Interviewer: A loop phenylalanine stands out in this site, meeting the starting nanobody with both its ring and its backbone. It belongs to our target, a two-component response regulator from Brocadia, or possibly one domain of it.

The target sequence: MARILIVGGQGRIRRSLVSILTREGFGVCEETGWDGVLKVCEKAAYDLVMVDLDAKPPEGDKILKRIKRVNGSIEMVAIVSQNRYDAHQMNNDGVYDCLRKPFRQKEVVHLVKKALEKKQLADKVRNMEQIIDI

The starting nanobody: QVQLQESGGGLVQAGGSLRLSCAASGTTLRNLDMGWYRQAPGKEREFVATISNGGSTEYADSVKGRFTISRDNAKNTVYLQMNSLKPEDTAVYYCAVSGWTPGGDLEYVEYWGQGTQVTVSS

Structure prediction before any mutation:
Amino acid sequence: MARILIVGGQGRIRRSLVSILTREGFGVCEETGWDGVLKVCEKAAYDLVMVDLDAKPPEGDKILKRIKRVNGSIEMVAIVSQNRYDAHQMNNDGVYDCLRKPFRQKEVVHLVKKALEKKQLADKVRNMEQIIDI
Amino acid sequence: QVQLQESGGGLVQAGGSLRLSCAASGTTLRNLDMGWYRQAPGKEREFVATISNGGSTEYADSVKGRFTISRDNAKNTVYLQMNSLKPEDTAVYYCAVSGWTPGGDLEYVEYWGQGTQVTVSS
């Protein structure tokens, strides 16, 4: 079962996303504070992290690079207001894609499934590389 | 076009009361969560109170017991009753609404008001 972490944002969006993605069969957790997010991500418990950048993380968009540095195998999706986070920033931060407000429920589910497909393929390649090196 | 308009701010003596209103146009609030946030000069915007579409409320610790959020879906309005006001409550107060709109393919929306000034003199 794929495991998803939702970080930041107002409780309204987090609770809705938890409900939607849990109904799709994913394991979904939320992290309301920024202080623990890096520790949680370092323990490699999650396949996908969704970060609400409108919640103004203490270090701004740098939190995304820090998550990737502590666990490079986690896929990331950013949740943003319209016109705030362009394709150059996404590529620089290693974000798979953005969920732009307003968005539809089907867009959430589609995006998450595509991100997890990429994650699963990347994990298979990494596992094969480890086997070959043995 | 969705608009949120706050009203009811102003200058009040410490210990006094104010009632903020936020009226929506261009959308119905019935299925949306609603909240109040505030920003004092030189500080980050902070959470004050929320009321869910089902009526559940949540408050910041600093305002519990003094502030009450309520909603009137028929008037498409959310309220914040502020009692026992303190100088540290001085801020611009913003109303925000968010949630999933009704329909076959639900849409998550988020709207913010322009803010109303509350000033509490000592």

How should we read the results?

Designer: All structures and binding effects here are computed predictions, not experimental measurements. Numbering runs sequentially along each chain, without an antibody scheme. Each trial modifies the best design so far, called the template.

Interviewer: The first trial puts glutamine in place of Glu58 in CDR2 and, in CDR3, phenylalanine in place of Ser98 and tryptophan in place of Tyr108. What happens?

Designer: Glu58 has no lasting contact, and Ser98 grazes target Arg12. Tyr108 lies against target Ile13 and Phe103, sharing a backbone hydrogen bond with the latter. The set is predicted to improve binding and becomes the template. Trp108 keeps those contacts and adds target Arg12 and Lys101, while Phe98 meets target Gln10. Binder Arg45 reaches target Lys56, though binder Glu110 nears the like-charged target Asp52. Larger rings probably cover more surface, but no single mutation can be credited.

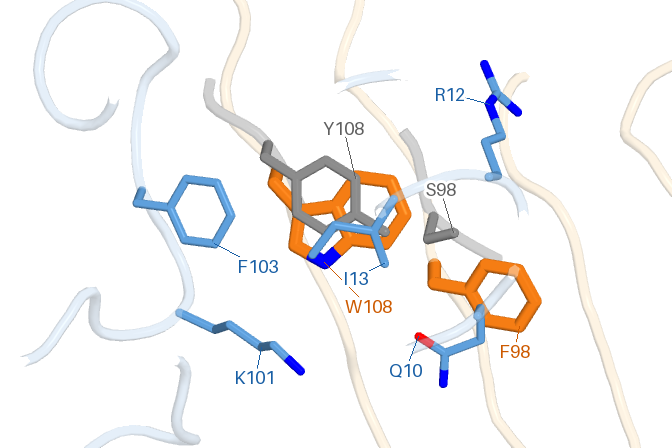
Tryptophan in place of Tyr108 and phenylalanine in place of Ser98, old side chains gray and new orange, with target Gln10, Arg12, Ile13, Lys101 and Phe103 in blue. These views use one predicted model apiece and draw its polar contacts as dashes; the text goes by what most predictions agree on, which may be fewer bonds.

Interviewer: What about histidine in place of Phe98, tyrosine in place of Trp100 and valine in place of Leu106?

Designer: Phe98 touches target Gln10. Trp100 hydrogen-bonds to target Ser16 and rests on Ile20, Phe103 and Gln105, while Leu106 pairs backbones with that glutamine. The result is a large predicted loss. No reliable binding arrangement emerges, so the cause is unclear.

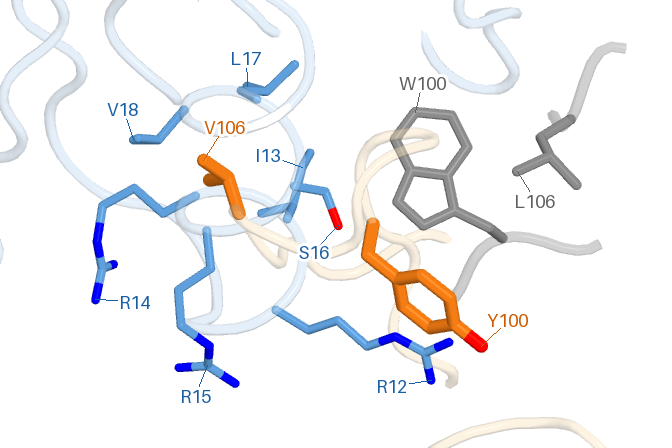
Tyrosine in place of Trp100 and valine in place of Leu106, overlaid on the template's pose, with target Arg12, Ile13 and Ser16.

Interviewer: And phenylalanine in place of Asp33, tyrosine in place of Glu107 and histidine in place of Glu110?

Designer: Asp33, in CDR1, forms a salt bridge with target Arg12, as Glu110 does with target Lys101. Glu107 touches target Pro102 and Arg104. This is predicted to destabilize the complex greatly, leaving its geometry uncertain. Removing three acids that face basic residues may be responsible.

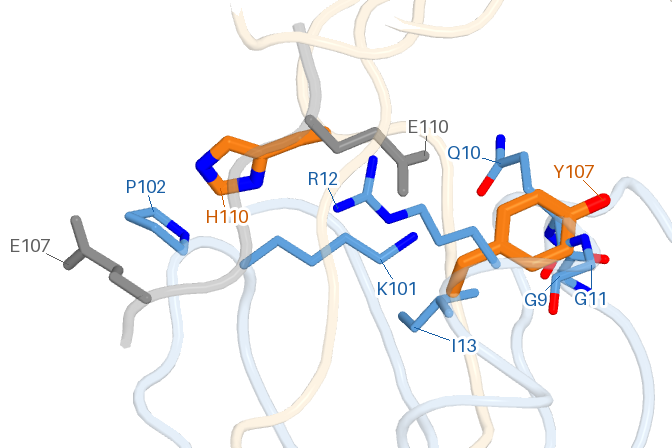
Histidine in place of Glu110 and tyrosine in place of Glu107, overlaid on the template's pose, with target Arg12, Lys101 and Pro102.

Interviewer: How about threonine in place of Ser52, valine in place of Glu107 and phenylalanine in place of Trp108?

Designer: Ser52, in CDR2, has no stable contact. Glu107 lies on target Pro102 and Arg104, and Trp108 spans target Arg12, Ile13, Lys101 and Phe103. The trio is predicted to impair binding severely, with no dependable placement. The smaller ring is one suspect.

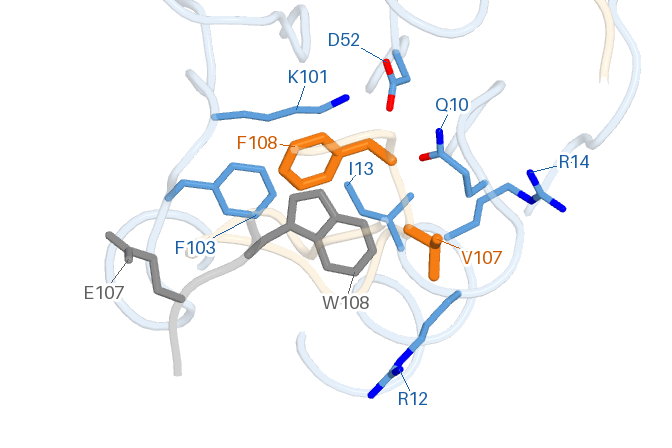
Phenylalanine in place of Trp108 and valine in place of Glu107, overlaid on the template's pose, with target Arg12, Ile13, Lys101 and Phe103.

Interviewer: What follows from tyrosine in place of Asn53, glycine in place of Asp105 and valine in place of Leu106?

Designer: Asn53, in CDR2, has no regular partner. Asp105 sits against target Arg104 and Lys106, and Leu106 against target Gln105. A large predicted loss follows, without a trustworthy structure. Glycine may loosen the loop while removing a useful charge.

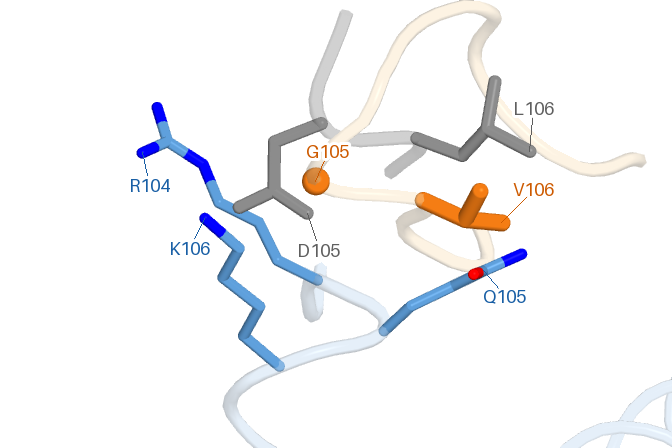
Glycine in place of Asp105 and valine in place of Leu106, overlaid on the template's pose, with target Arg104, Gln105 and Lys106.

Interviewer: And serine in place of Asn31, tryptophan in place of Asp105 and glutamine in place of Leu106?

Designer: Asn31, in CDR1, brushes target Arg12, while the other two line the target from Arg104 to Lys106. These mutations are predicted to impair binding heavily, and the nanobody cannot be placed reliably. A bulky neutral ring may suit that basic stretch less than an acid does.

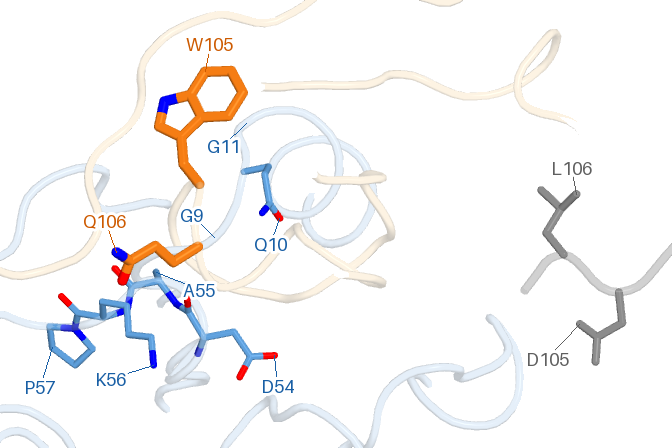
Tryptophan in place of Asp105 and glutamine in place of Leu106, overlaid on the template's pose, with target Gln10, Asp54 and Lys56.

Interviewer: What of glutamate in place of Asp33, phenylalanine in place of Trp100 and tyrosine in place of Asp105?

Designer: Asp33 pairs with target Arg12, Trp100 hydrogen-bonds to target Ser16, and Asp105 touches target Arg104 and Lys106. The predicted loss is large, and the new contacts are uncertain. Phenylalanine lacks tryptophan's hydrogen-bonding ring nitrogen, but either other mutation could matter too.

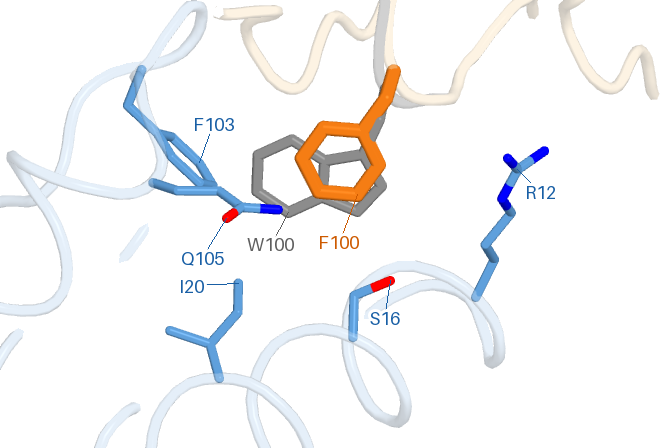
Phenylalanine in place of Trp100, overlaid on the template's pose, with target Ser16, Ile20, Phe103 and Gln105.

Interviewer: How about alanine in place of Met34, proline in place of Leu106 and isoleucine in place of Glu107?

Designer: Met34, in CDR1, makes no lasting target contact. Leu106 leans on target Gln105 and bonds to its backbone, and Glu107 touches target Pro102 and Arg104. The combination is predicted to stabilize the complex, and all three carry forward. Pro106 keeps the backbone bond, though not the packing, and Ile107 keeps both neighbours. Proline and a branched side chain may stiffen the loop in its bound shape, but their effects aren't separated from alanine's.

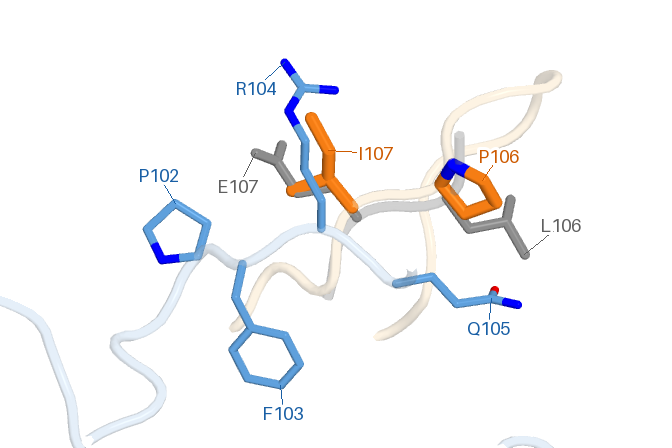
Isoleucine in place of Glu107 and proline in place of Leu106, with target Pro102, Phe103, Arg104 and Gln105.

Interviewer: What does phenylalanine in place of Trp108 do alone?

Designer: Trp108 contacts target Arg12, Ile13, Lys101 and Phe103. This mutation is predicted to impair binding sharply. Phenylalanine retains Ile13, Phe103 and the backbone bond but loses Arg12 and Lys101, suggesting that tryptophan's double ring is needed to span this patch.

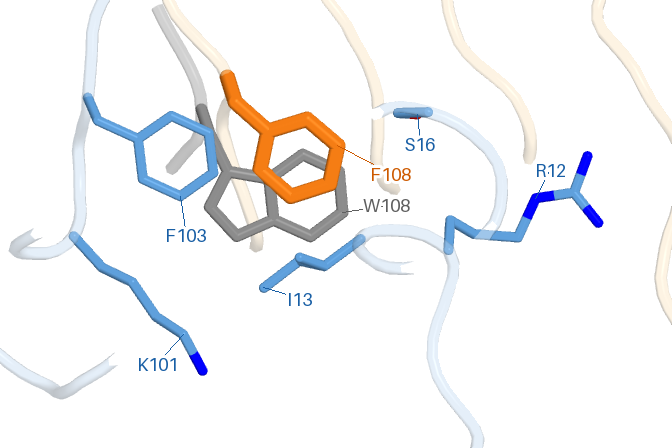
Phenylalanine in place of Trp108, with target Arg12, Ile13, Lys101 and Phe103.

Interviewer: And isoleucine in place of Thr101?

Designer: This CDR3 threonine has no consistent target contact. The mutation brings a predicted gain and joins the template. Isoleucine has no such contact either, but binder Asp105 gains packing against target Lys106 and a hydrogen bond to its backbone. Binder Glu44 also approaches the like-charged target Asp35. Any benefit seems indirect, perhaps through loop shape.

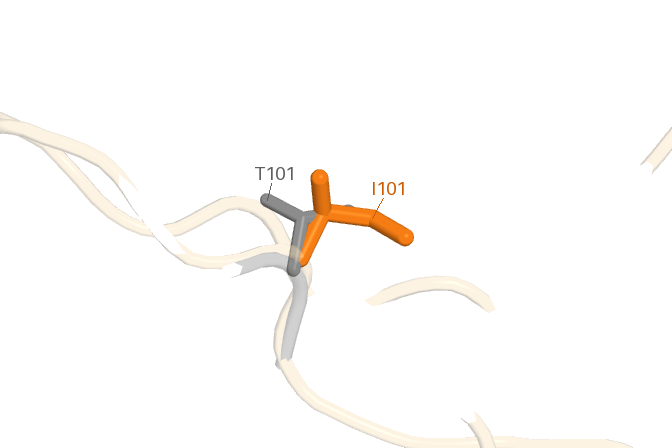
Isoleucine in place of Thr101, with no target residue near enough to draw.

Interviewer: What about serine in place of Asn53?

Designer: Asn53 has no steady partner on the target. Predicted binding is essentially unchanged, so the template keeps asparagine. Serine finds no partner either, which probably explains the indifference.

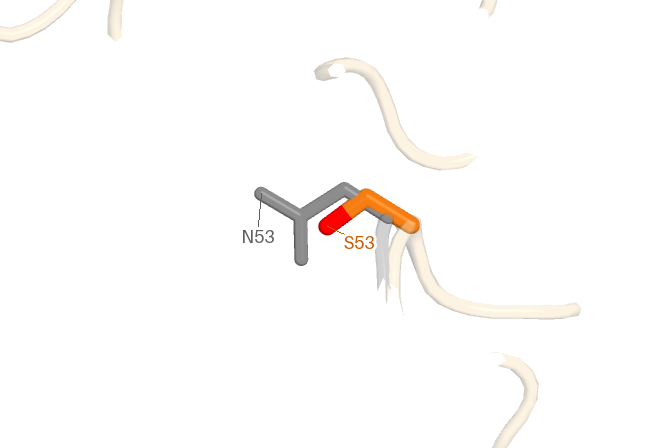
Serine in place of Asn53, with no target residue within drawing range.

Interviewer: And asparagine in place of Phe98?

Designer: Phe98 now rests on target Gln10 and Arg12. The mutation is predicted to destabilize the complex. Asparagine hydrogen-bonds to Gln10 but gives up the ring's packing, and binder Trp108 loses its own contact with Gln10. Broad coverage appears worth more here than that hydrogen bond.

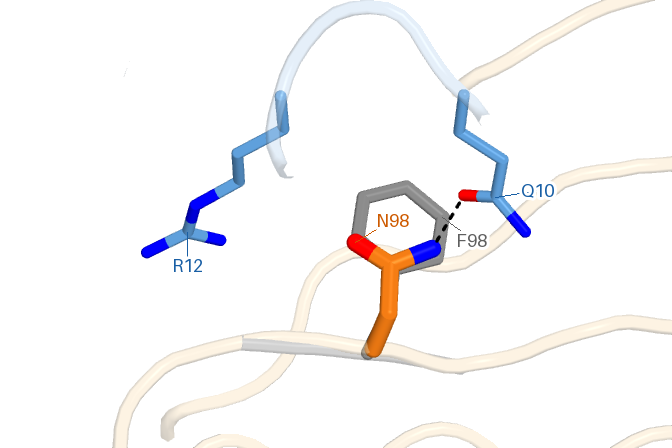
Asparagine in place of Phe98, with target Gln10 and Arg12.

Interviewer: What comes of aspartate in place of Phe98, threonine in place of Ile107 and tyrosine in place of Trp108?

Designer: Both original rings touch target Gln10 and Arg12, with Trp108 extending to Ile13, Lys101 and Phe103. Ile107 lies on target Arg104. There is a large predicted loss and no credible docked structure. Reduced aromatic surface is a plausible cause, consistent with the single mutations at 98 and 108.

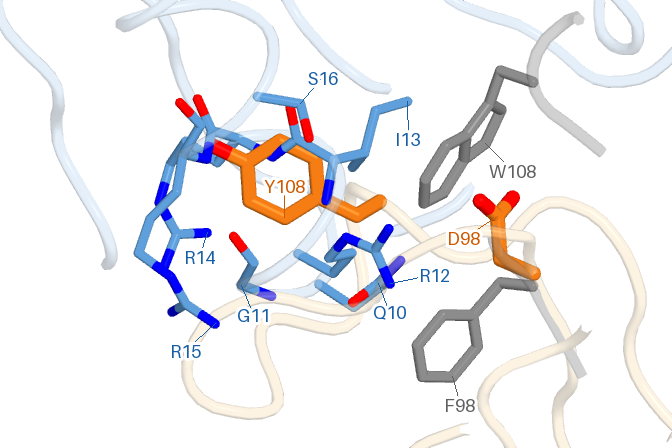
Tyrosine in place of Trp108 and aspartate in place of Phe98, overlaid on the template's pose, with target Gln10, Arg12 and Ile13.

Interviewer: How about histidine in place of Asp105, threonine in place of Ile107 and leucine in place of Val109?

Designer: Asp105 now forms a salt bridge with target Arg104 and bonds to the backbone of Lys106. Ile107 touches that same arginine, and Val109 skims target Pro102. Together the mutations are predicted to impair binding greatly, with no reliable geometry. Losing the salt bridge may contribute.

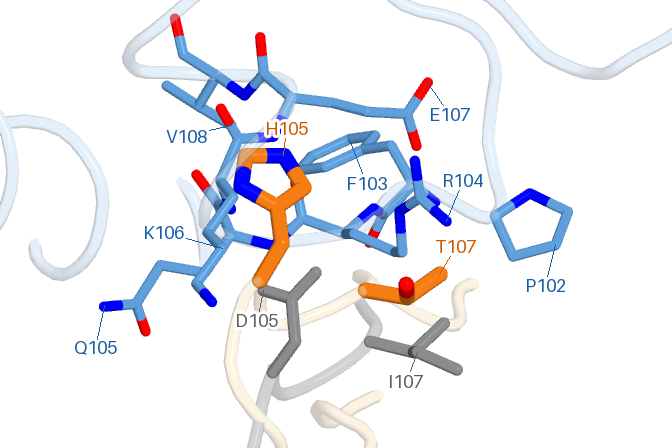
Histidine in place of Asp105 and threonine in place of Ile107, overlaid on the template's pose, with target Pro102, Arg104 and Lys106.

Interviewer: And aspartate in place of Gly99?

Designer: Gly99, in CDR3, only just reaches target Arg12. The predicted loss is large. Aspartate does form a salt bridge with Arg12, while binder Glu44 leaves target Pro58 and the like-charged Asp35. Those contacts hardly explain the result, so perhaps the loop needs glycine's small size or backbone freedom.

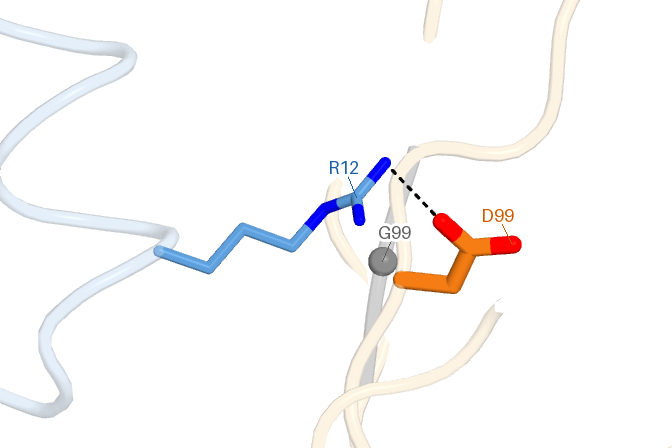
Aspartate in place of Gly99, with target Arg12.

Interviewer: Which design comes out best overall?

Designer: The one carrying Ala34, Gln58, Phe98, Ile101, Pro106, Ile107 and Trp108. It shows a large predicted gain over the start, with moderate confidence in the modelled interface.

Its sequence: QVQLQESGGGLVQAGGSLRLSCAASGTTLRNLDAGWYRQAPGKEREFVATISNGGSTQYADSVKGRFTISRDNAKNTVYLQMNSLKPEDTAVYYCAVFGWIPGGDPIWVEYWGQGTQVTVSS

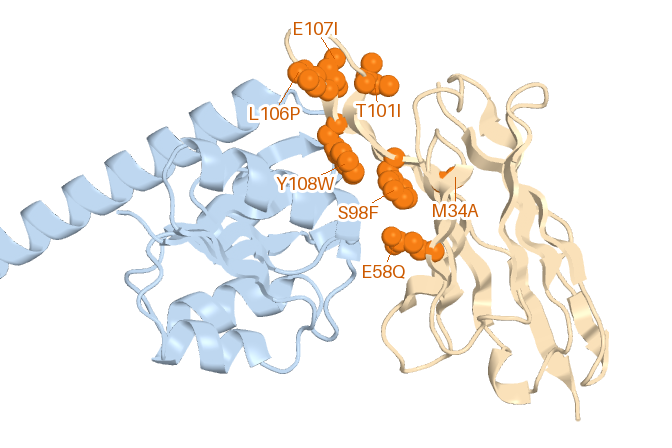
The whole final complex, target pale blue and binder pale orange, with side chains that differ from the start as orange spheres.

Interviewer: So what does this target want from a binder?

Designer: The predictions favor an aromatic CDR3 that pairs backbones with target Phe103 and Gln105. The clearest preferences are tryptophan at binder position 108, bridging target Arg12 and Ile13 to Lys101 and Phe103, and phenylalanine at 98, over target Gln10 and Arg12. Glycine at 99 and isoleucine at 101 are also favored, possibly for loop shape.

With less certainty, since the evidence comes from combined mutations, they favor binder Trp100 against target Ser16 and Ile20, along with binder Pro106 and Ile107. The same goes for acids at binder positions 33, 105 and 110, facing target Arg12, Arg104 and Lys101 respectively. They argue against shrinking the rings, stripping those acids, or trading Phe98 or Gly99 for a new polar contact.